# An antibody Fv against the ribonuclease P protein component

An exposed isoleucine sits on a helix of the target, the ribonuclease P protein component from a Microbacteriaceae bacterium, offering a hydrophobic patch among aspartates and lysines. The binding changes below reflect how a structure prediction rates each mutant's interface, so structures and outcomes alike are computed, not measured.

Target: MLARDHRIVSGTHLRLVQRRGVRFANPCFVMNTLVTTPDSPARYGFVVAKSVGGAVVRNKVKRRLRALAALSLVDQDIGRDVVVRALPPAAHASFEDLKVLWDIAIKKSQR

Starting Fv: VH: QVQLQQWGAGLLKPSETLSLTCGVYGESLSGSIWSWVRQPPGKRLEWIGEIDSSGSTKYHPSLKSRVTISLDMSKNQFSLNLTSVTAADTAVYFCARSFRFVPIFLPPWGQGTLVTVSS VL: DIQMTQSPSFVSASVGDRVTITCRASQGIGDDLAWYQQKPGKAPKLVIYAGDILSSGVPSRFSGSGSGTEFTLTISSLQPEDFATYYCQHNVGRISFGQGTKLEIK

Here is the predicted structure of the unmutated complex.
């Protein structure tokens, strides 16, 4: 669902956003947002460690977070790099739970 | 796709026990906090209490001595018992879902059950 | 406990009007405030959460603002379906609702 030009594809880039981005955390994930230039596409990266669950669970969590990112591109498709790191409670959250938490995180990260 | 359907007796005499059940469809009980809220005629909404998937409960202090909220995980249902009712307990009773991490009530709620306490 | 006071208690307005409803908390609650719409005989429906986030499916004419102790719900151009009672709700400690604001057609 998330187009290639809207993905963070390098580990170096992921780590840069995690280190330098403005951090917002909730029980299910940590979001780091780095403002970029207005002529750059918005880009999303996802980190789902083994502590979240087995491979099937981690892939499900990642797919859900990607779907939420795709929805956010409808509102803003430029000017930021966002890295989302899933936490263990994300494995037990419904998509609607994650959406509520995501919308709060995105809104607060925009100022 | 979540639906809450509630049932139970709506006409009680003073001193009886109010008993309502809420069936949850389209979602497991383990994903949310499950609540009962009531609204006396013409008055504000009043939170009664809630239960999480571990069976941990919180109740409004004014009702704590008379209220029990229970889960049935096998039927995907939760229930409200309120003992020793009086006319002051006349209200529309709703079951509702709140998010585990953000305590707000999301649609849909139960359809509501008018409970009238009269002699 | 944190007390929630809504004002006004009653609004008479016409279709197309801009309406603002206020909710005041007795102590700071950050942005932990939600707004609900309730029509007679129906369960409440979530409109705004976290002070200013619009719930899914709610028209963009609804907006929320405020933080700390004072919050507002604004309807920018009233429609016939907006005539209802509106409640604020906080969740700091025990869940509690405001007394409501009834919005009626003039």
């Amino acid at each position: 669902m998330l187009a290639r030009d809207h993905r963070i594809v390098s580990g170096t880039h992921l780590r840069l956003v995690q280190r330098r981005g403005v951090r917002f955390a909730n029980p299910c994930f940590v979001m780091n947002t780095l403002v970029t230039t207005p002529d750059s596409p918005a880009r999303y990266g996802f980190v789902v460690a083994k502590s979240v669950g087995g491979a099937v669970v981690r892939n499900k969590v990642k797919r859900r977070l990607r779907a939420l990112a795709a929805l956010s591109l409808v509102d803003q498709d430029i000017g930021r790099d966002v890295v989302v790191r899933a936490l263990p409670p994300a494995a037990h959250a419904s998509f609607e739970d994650l959406k509520v938490l995501w919308d709060i995180a995105i809104k607060k990260s925009q100022r | 796709q979540v639906q809450l359907q509630q049932w139970g007796a709506g006409l009680l005499k003073p001193s009886e026990t109010l008993s309502l059940t809420c069936g949850v469809y389209g979602e497991s009980l383990s994903g949310s906090i499950w609540s009962w809220v009531r609204q006396p005629p013409g008055k504000r909404l009043e939170w009664i209490g809630e239960i999480d998937s571990s069976g941990s409960t919180k109740y409004h202090p004014s009702l704590k001595s008379r209220v029990t909220i229970s889960l049935d995980m096998s039927k995907n249902q939760f229930s409200l018992n309120l003992t020793s009712v009086t006319a002051a307990d006349t209200a529309v009773y709703f079951c509702a879902r709140s998010f585990r991490f953000v305590p707000i009530f999301l649609p849909p709620w139960g359809q509501g059950t008018l409970v009238t306490v009269s002699s | 406990d944190i007390q929630m006071t809504q004002s006004p208690s009653f609004v008479s307005a016409s279709v197309g009007d801009r309406v603002t409803i206020t909710c005041r908390a007795s102590q700071g609650i950050g942005d932990d405030l939600a707004w609900y719409q309730q029509k007679p005989g129906k369960a409440p429906k979530l409109v705004i959460y976290a002070g200013d986030i619009l719930s899914s499916g709610v028209p963009s004419r609804f907006s929320g603002s405020g933080s700390g102790t004072e919050f507002t719900l604004t309807i920018s151009s009233l429609q016939p379906e907006d005539f209802a009672t509106y409640y604020c709700q906080h969740n700091v400690g025990r869940i509690s609702f405001g007394q409501g604001t009834k919005l009626e057609i003039k």

Numbering is sequential along each chain. Initially, heavy-chain CDR-H3 rests on target Pro27, Cys28, Asp97, Val100, Leu101 and Ile104, while the light chain covers the helix from target Val100 to Lys108.

## Light-chain tyrosine 49 to histidine

In a word, the prediction for this swap is neutral. The framework tyrosine lies against target Val100 and Ile104. The smaller histidine keeps only Ile104, and light-chain Ala50 loses its own contact there. The contacts do not explain why these losses cost so little. The starting design remains the running best.

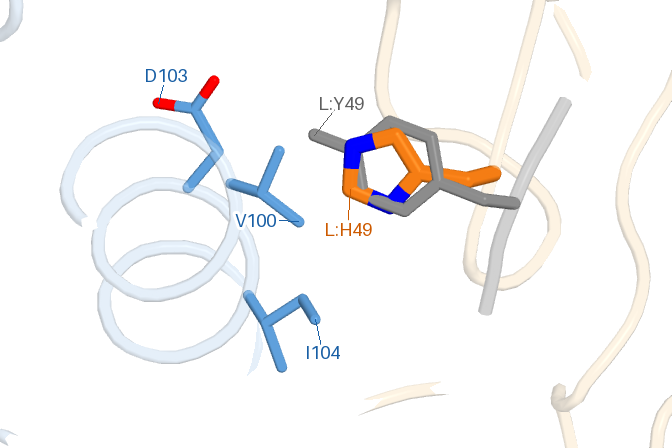
Light-chain tyrosine 49 to histidine near target Val100, Asp103 and Ile104, with the old side chain gray, the new one orange and target residues blue. In every panel, a dashed line is a polar contact in that particular model; the text goes by what most predictions agree on, which may be fewer bonds.

## Heavy-chain phenylalanine 99 to aspartate and valine 102 to asparagine; light-chain tyrosine 49 to lysine

Per the model, these swaps probably lower affinity. The original residues cover target Asp97, Val100 and Ile104, and the mutant has no reliable placement. Polar groups over a hydrophobic patch, or an acid facing target Asp97, could be responsible. The set is dropped.

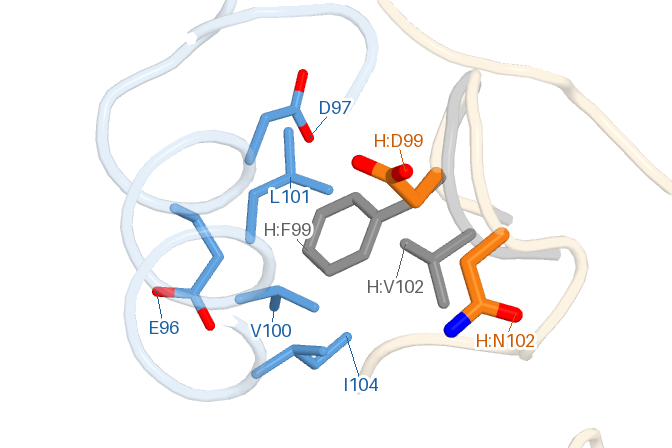
Heavy-chain valine 102 to asparagine and phenylalanine 99 to aspartate, overlaid on the earlier pose near target Asp97, Val100 and Ile104.

## Heavy-chain glycine 31 to lysine and phenylalanine 99 to arginine; light-chain tyrosine 49 to tryptophan

Introducing these swaps lowers predicted affinity, and none is kept. Heavy-chain Gly31, in CDR-H1, grazes target Asp97, and Phe99 rests against it, so positive charges might seem suitable. Yet the complex becomes uncertain. All three replacements are large, and crowding is one possible cause.

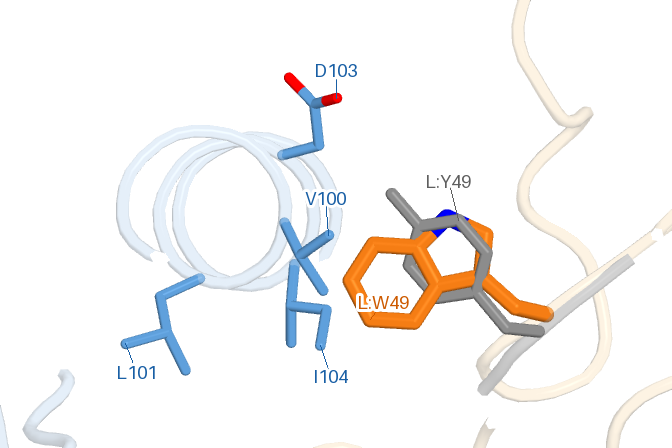
Light-chain tyrosine 49 to tryptophan, overlaid on the earlier pose near target Val100 and Ile104.

## Heavy-chain phenylalanine 99 to serine and valine 102 to proline; light-chain tyrosine 49 to arginine and alanine 50 to glycine

In this binder, the four swaps reduce modelled binding. Each original residue touches target Val100 or Ile104, and no dependable pose emerges without them. Thinning that nonpolar cover while altering two loop backbones is plausibly too much. The starting design stays.

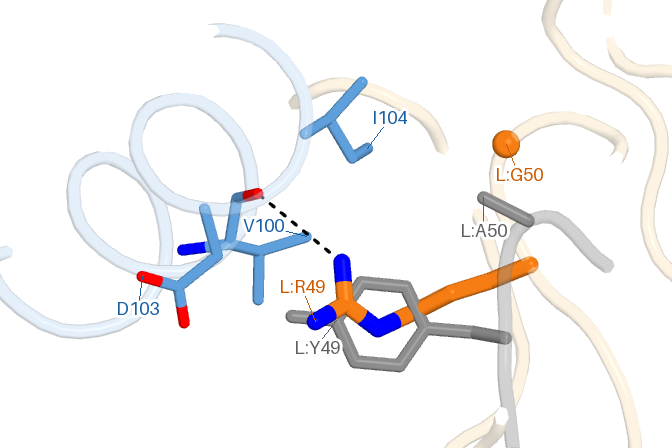
Light-chain tyrosine 49 to arginine and alanine 50 to glycine near target Val100, Asp103 and Ile104.

## Heavy-chain phenylalanine 99 to aspartate, arginine 100 to serine and phenylalanine 101 to tryptophan

For this mutant, predicted affinity declines, and it is set aside. Heavy-chain Arg100 only brushes target His92, but Phe101 nestles among target Pro27, Cys28 and Leu101. Tryptophan may overfill that space, or aspartate may repel target Asp97; the uncertain pose cannot settle which.

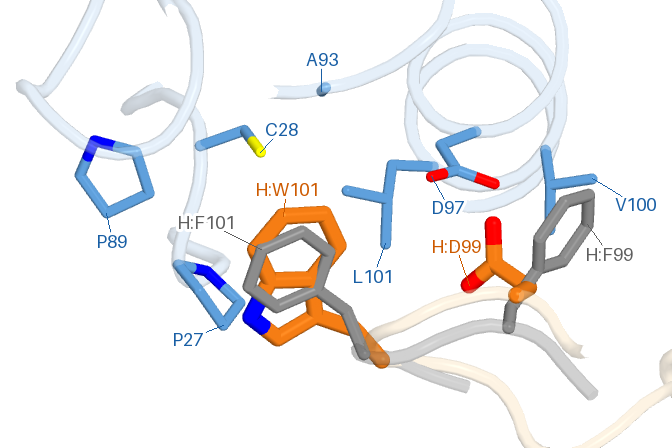
Heavy-chain phenylalanine 101 to tryptophan and phenylalanine 99 to aspartate near target Pro27, Cys28, Asp97 and Leu101.

## Heavy-chain phenylalanine 99 to asparagine

The one-word forecast for this swap is better. Asparagine keeps the ring's contacts with target Asp97 and Val100 and adds a hydrogen bond to Asp97. A neutral amide can donate to a carboxylate as phenylalanine cannot, which likely helps. Elsewhere, heavy-chain Ile104 reaches target Val100, and light-chain Ser56 hydrogen-bonds to target Lys99. This becomes the running best.

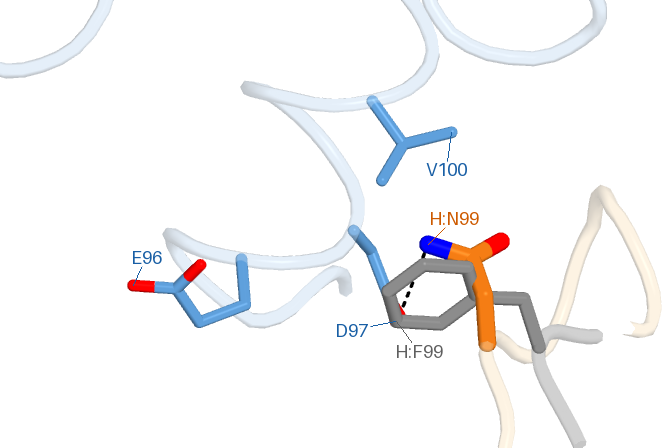
Heavy-chain phenylalanine 99 to asparagine near target Glu96, Asp97 and Val100.

## Light-chain isoleucine 53 to valine, serine 55 to glutamine and asparagine 91 to serine

The model suggests these swaps boost affinity. In CDR-L2, valine touches the same target residues as isoleucine: Asp103, Ile104 and Lys107. Light-chain positions 55 and 91 make no lasting target contact before or after, so the contacts leave the gain unexplained. All three carry forward.

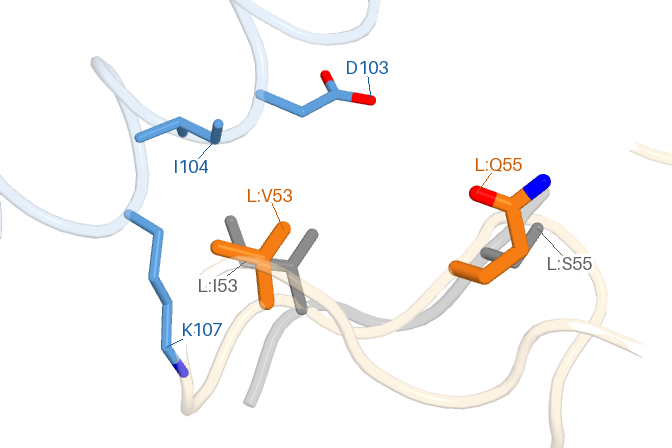
Light-chain isoleucine 53 to valine and serine 55 to glutamine near target Asp103, Ile104 and Lys107.

## Light-chain tyrosine 49 to leucine, alanine 50 to isoleucine, aspartate 52 to leucine and valine 53 to isoleucine

Introducing this set sharply lowers expected affinity. In the running best, light-chain Asp52 forms salt bridges with target Lys108 and Arg111, and the Ala50 backbone hydrogen-bonds to Lys108. The mutant has no credible pose. Leucine cannot pair with those charges, and extra bulk may crowd target Ile104. The swaps are discarded.

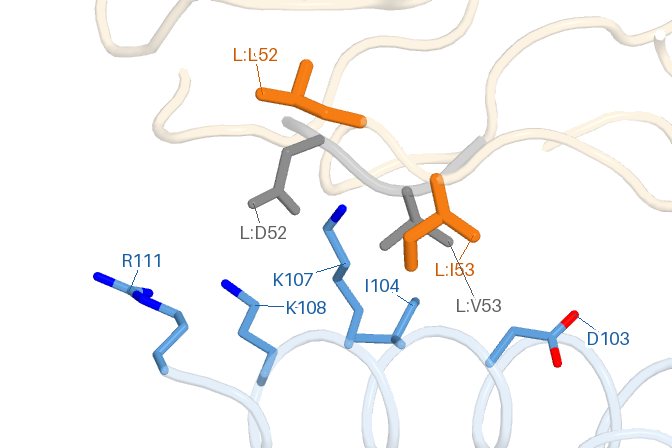
Light-chain valine 53 to isoleucine and aspartate 52 to leucine near target Ile104, Lys107, Lys108 and Arg111.

## Heavy-chain isoleucine 104 to threonine

Here the swap reduces predicted binding. The CDR-H3 isoleucine leans on target Val100, whereas the shorter, more polar threonine holds no consistent contact. This lone change suggests that nonpolar cover over that valine matters. Isoleucine stays.

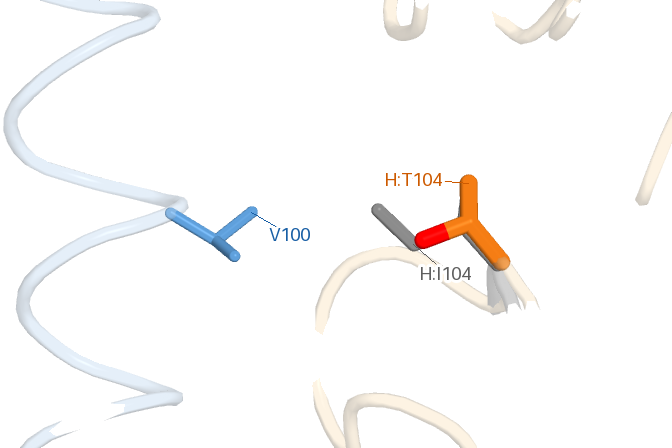
Heavy-chain isoleucine 104 to threonine near target Val100.

## Heavy-chain serine 32 to alanine, arginine 100 to proline and phenylalanine 105 to valine; light-chain aspartate 32 to asparagine

For this mutant, computed affinity improves. Heavy-chain Pro100 rests on target Asp97, giving up arginine's hydrogen bond to the target His92 backbone and its own backbone bond to Asp97. Heavy-chain Val105 reaches target Val100, which phenylalanine did not, while heavy-chain Asn99 and Ile104 leave it. Heavy-chain Arg97 gains a salt bridge with target Asp97, although heavy-chain Glu27 brings a like charge close.

Heavy-chain position 32 loses a faint touch on target Ser94, and light-chain position 32 stays out of steady contact. CDR-H3 may have settled into a better fit, but no single swap can claim the credit. All four enter the running best.

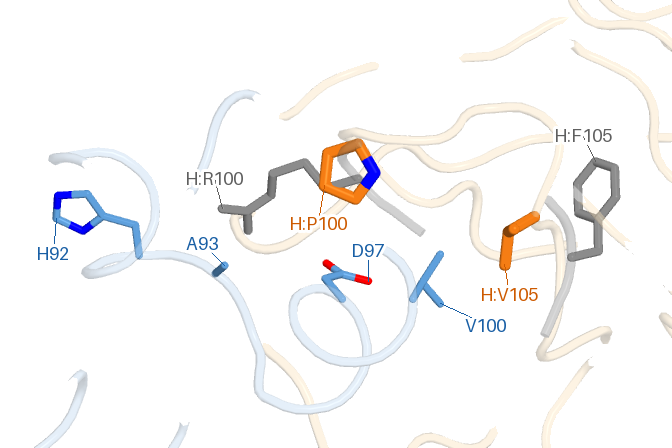
Heavy-chain arginine 100 to proline and phenylalanine 105 to valine near target His92, Asp97 and Val100.

## Heavy-chain phenylalanine 101 to isoleucine and valine 105 to phenylalanine; light-chain tyrosine 49 to arginine and serine 56 to phenylalanine

Summed up, the prediction is far worse. Heavy-chain Phe101 now spans target Pro27, Cys28, Ala93, Asp97 and Leu101, a spread that isoleucine may not fill. The other swaps alter both residues covering target Val100 named above and remove the hydroxyl that bonds to target Lys99. The pose is unreliable, and nothing is retained.

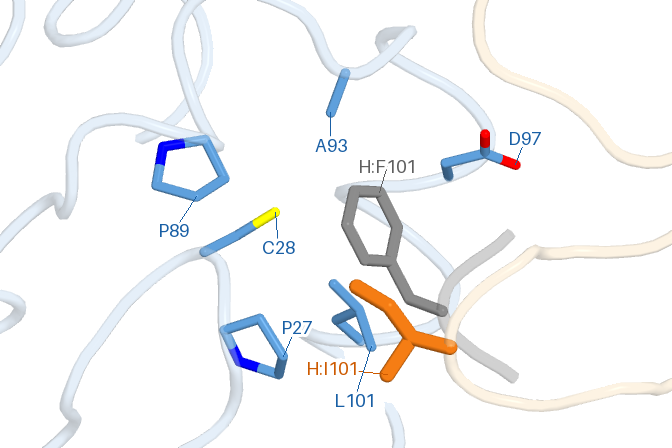
Heavy-chain phenylalanine 101 to isoleucine near target Pro27, Cys28, Ala93 and Leu101.

## Light-chain glycine 51 to alanine

According to the model, this swap probably leaves affinity about the same. Neither residue steadily touches the target, and CDR-L2 apparently has room for a methyl group. The running best keeps glycine.

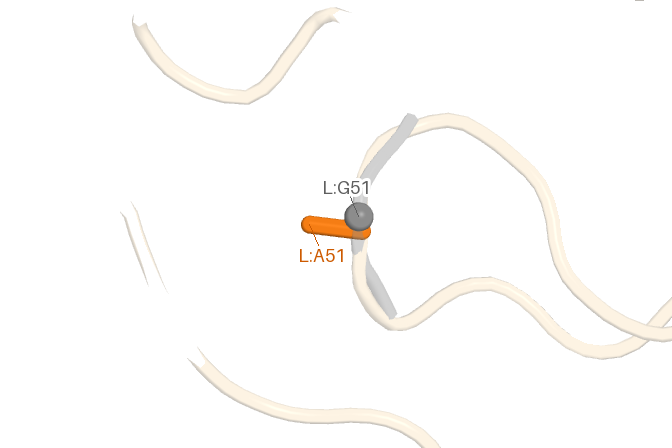
Light-chain glycine 51 to alanine, with no target residue close enough to draw.

## Heavy-chain arginine 97 to methionine and phenylalanine 101 to histidine; light-chain tyrosine 49 to histidine and alanine 50 to proline

Introducing these swaps greatly lowers predicted affinity. Methionine cannot keep the salt bridge to target Asp97, histidine brings polarity beside target Leu101, and proline may distort the backbone that meets target Lys108. The light-chain histidine was tolerated alone in the starting design, so the others are likelier causes, though no trustworthy pose confirms it. The set is dropped.

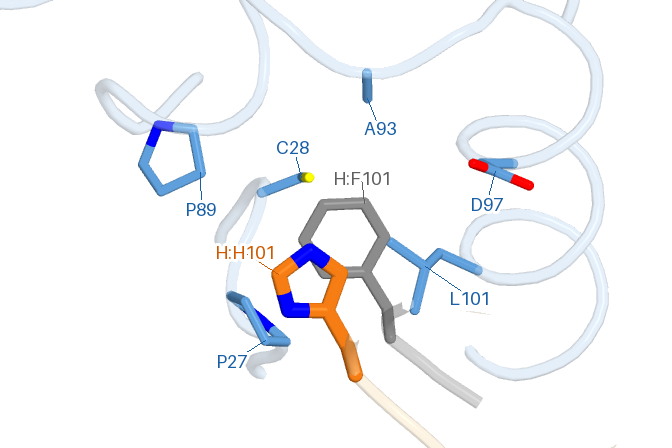
Heavy-chain phenylalanine 101 to histidine, overlaid on the earlier pose near target Pro27, Cys28 and Leu101.

## Heavy-chain glycine 31 to aspartate; light-chain aspartate 52 to tyrosine and serine 56 to glycine

In this Fv, the three swaps reduce expected binding. Light-chain Tyr52 lies against target Lys107 and Lys108 but forfeits the salt bridge to Lys108, and light-chain Ala50 loses its backbone bond there. Light-chain Gly56 drops the hydrogen bond to target Lys99. Heavy-chain position 31 still only skims target Asp97. The lost polar pairings are the likely cost, and the running best stands.

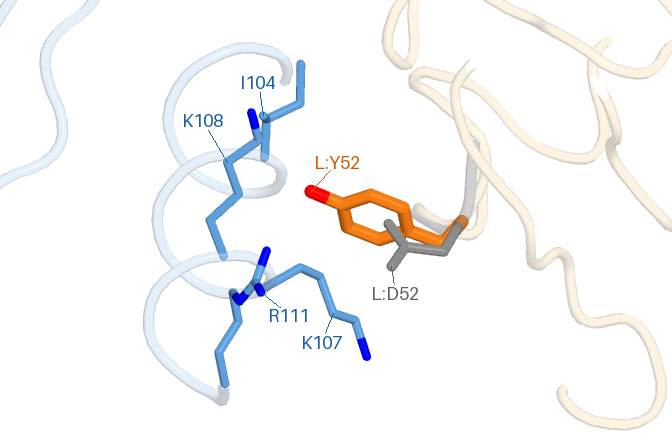
Light-chain aspartate 52 to tyrosine near target Lys107, Lys108 and Arg111.

## Heavy-chain asparagine 99 to threonine; light-chain aspartate 31 to serine, alanine 50 to leucine and aspartate 52 to glutamate

For this mutant, modelled affinity declines steeply. Heavy-chain Asn99 bonds to target Asp97, while all three light-chain originals engage target Lys108, including a salt bridge from Asp31 in CDR-L1. Glutamate keeps its charge, but serine removes one and leucine may crowd target Ile104. No convincing pose results, and none is kept.

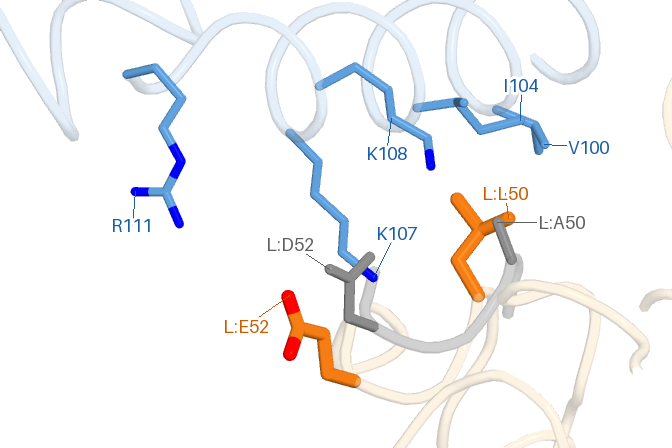
Light-chain alanine 50 to leucine and aspartate 52 to glutamate near target Ile104, Lys107 and Lys108.

## Heavy-chain serine 53 to glycine and proline 107 to tyrosine; light-chain valine 92 to isoleucine

In a word, the predicted result is better. These positions, in CDR-H2, CDR-H3 and CDR-L3 respectively, make no sustained target contact before or after, so the contacts do not explain the gain. All three carry forward.

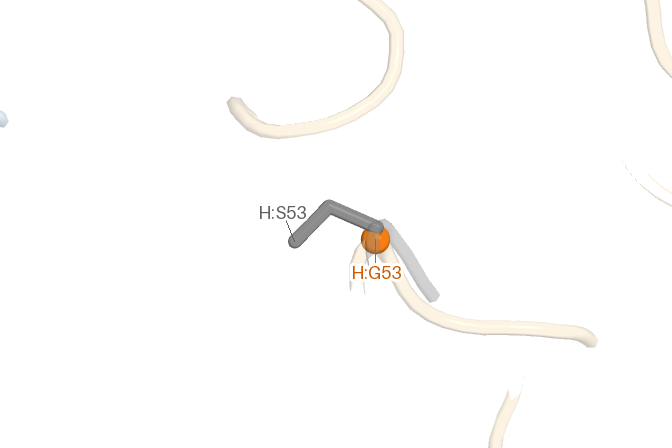
Heavy-chain serine 53 to glycine, with no target residue close enough to draw.

## The resulting design

That mutant is the best overall, with a confidently modelled interface and far better predicted binding than the start.

Final Fv: VH: QVQLQQWGAGLLKPSETLSLTCGVYGESLSGAIWSWVRQPPGKRLEWIGEIDGSGSTKYHPSLKSRVTISLDMSKNQFSLNLTSVTAADTAVYFCARSNPFVPIVLYPWGQGTLVTVSS VL: DIQMTQSPSFVSASVGDRVTITCRASQGIGDNLAWYQQKPGKAPKLVIYAGDVLQSGVPSRFSGSGSGTEFTLTISSLQPEDFATYYCQHSIGRISFGQGTKLEIK

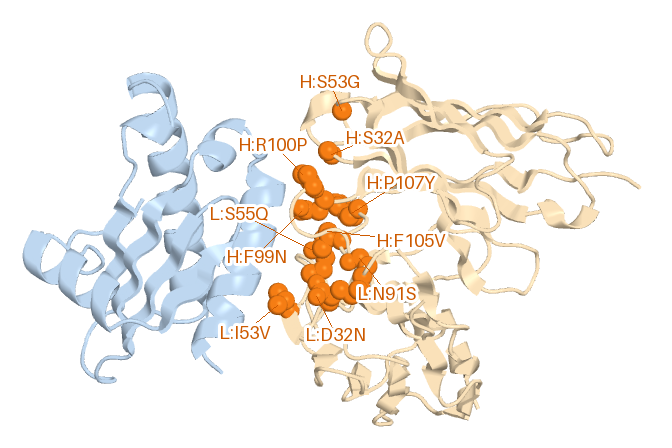
The whole final complex, with the target pale blue, the binder pale orange and side chains that differ from the start as orange spheres.

## What this target wants

The predictions favor nonpolar cover over target Val100, Leu101 and Ile104, supplied by heavy-chain Val102 and Val105 and light-chain Tyr49, Ala50 and Val53. Heavy-chain Phe101 extends that cover to target Pro27, Cys28 and Ala93. Around it, they favor matched polar partners: heavy-chain Asn99 and Arg97 for target Asp97, light-chain Asp31 and Asp52 for target Lys108, and light-chain Ser56 for target Lys99.

They disfavor uncovering target Val100 on the heavy-chain side, placing a charge at light-chain position 49, enlarging light-chain Ala50, replacing heavy-chain Phe101 or removing the acids facing target Lys108. Only the first warning rests on a lone swap; the others come from combinations and are less certain.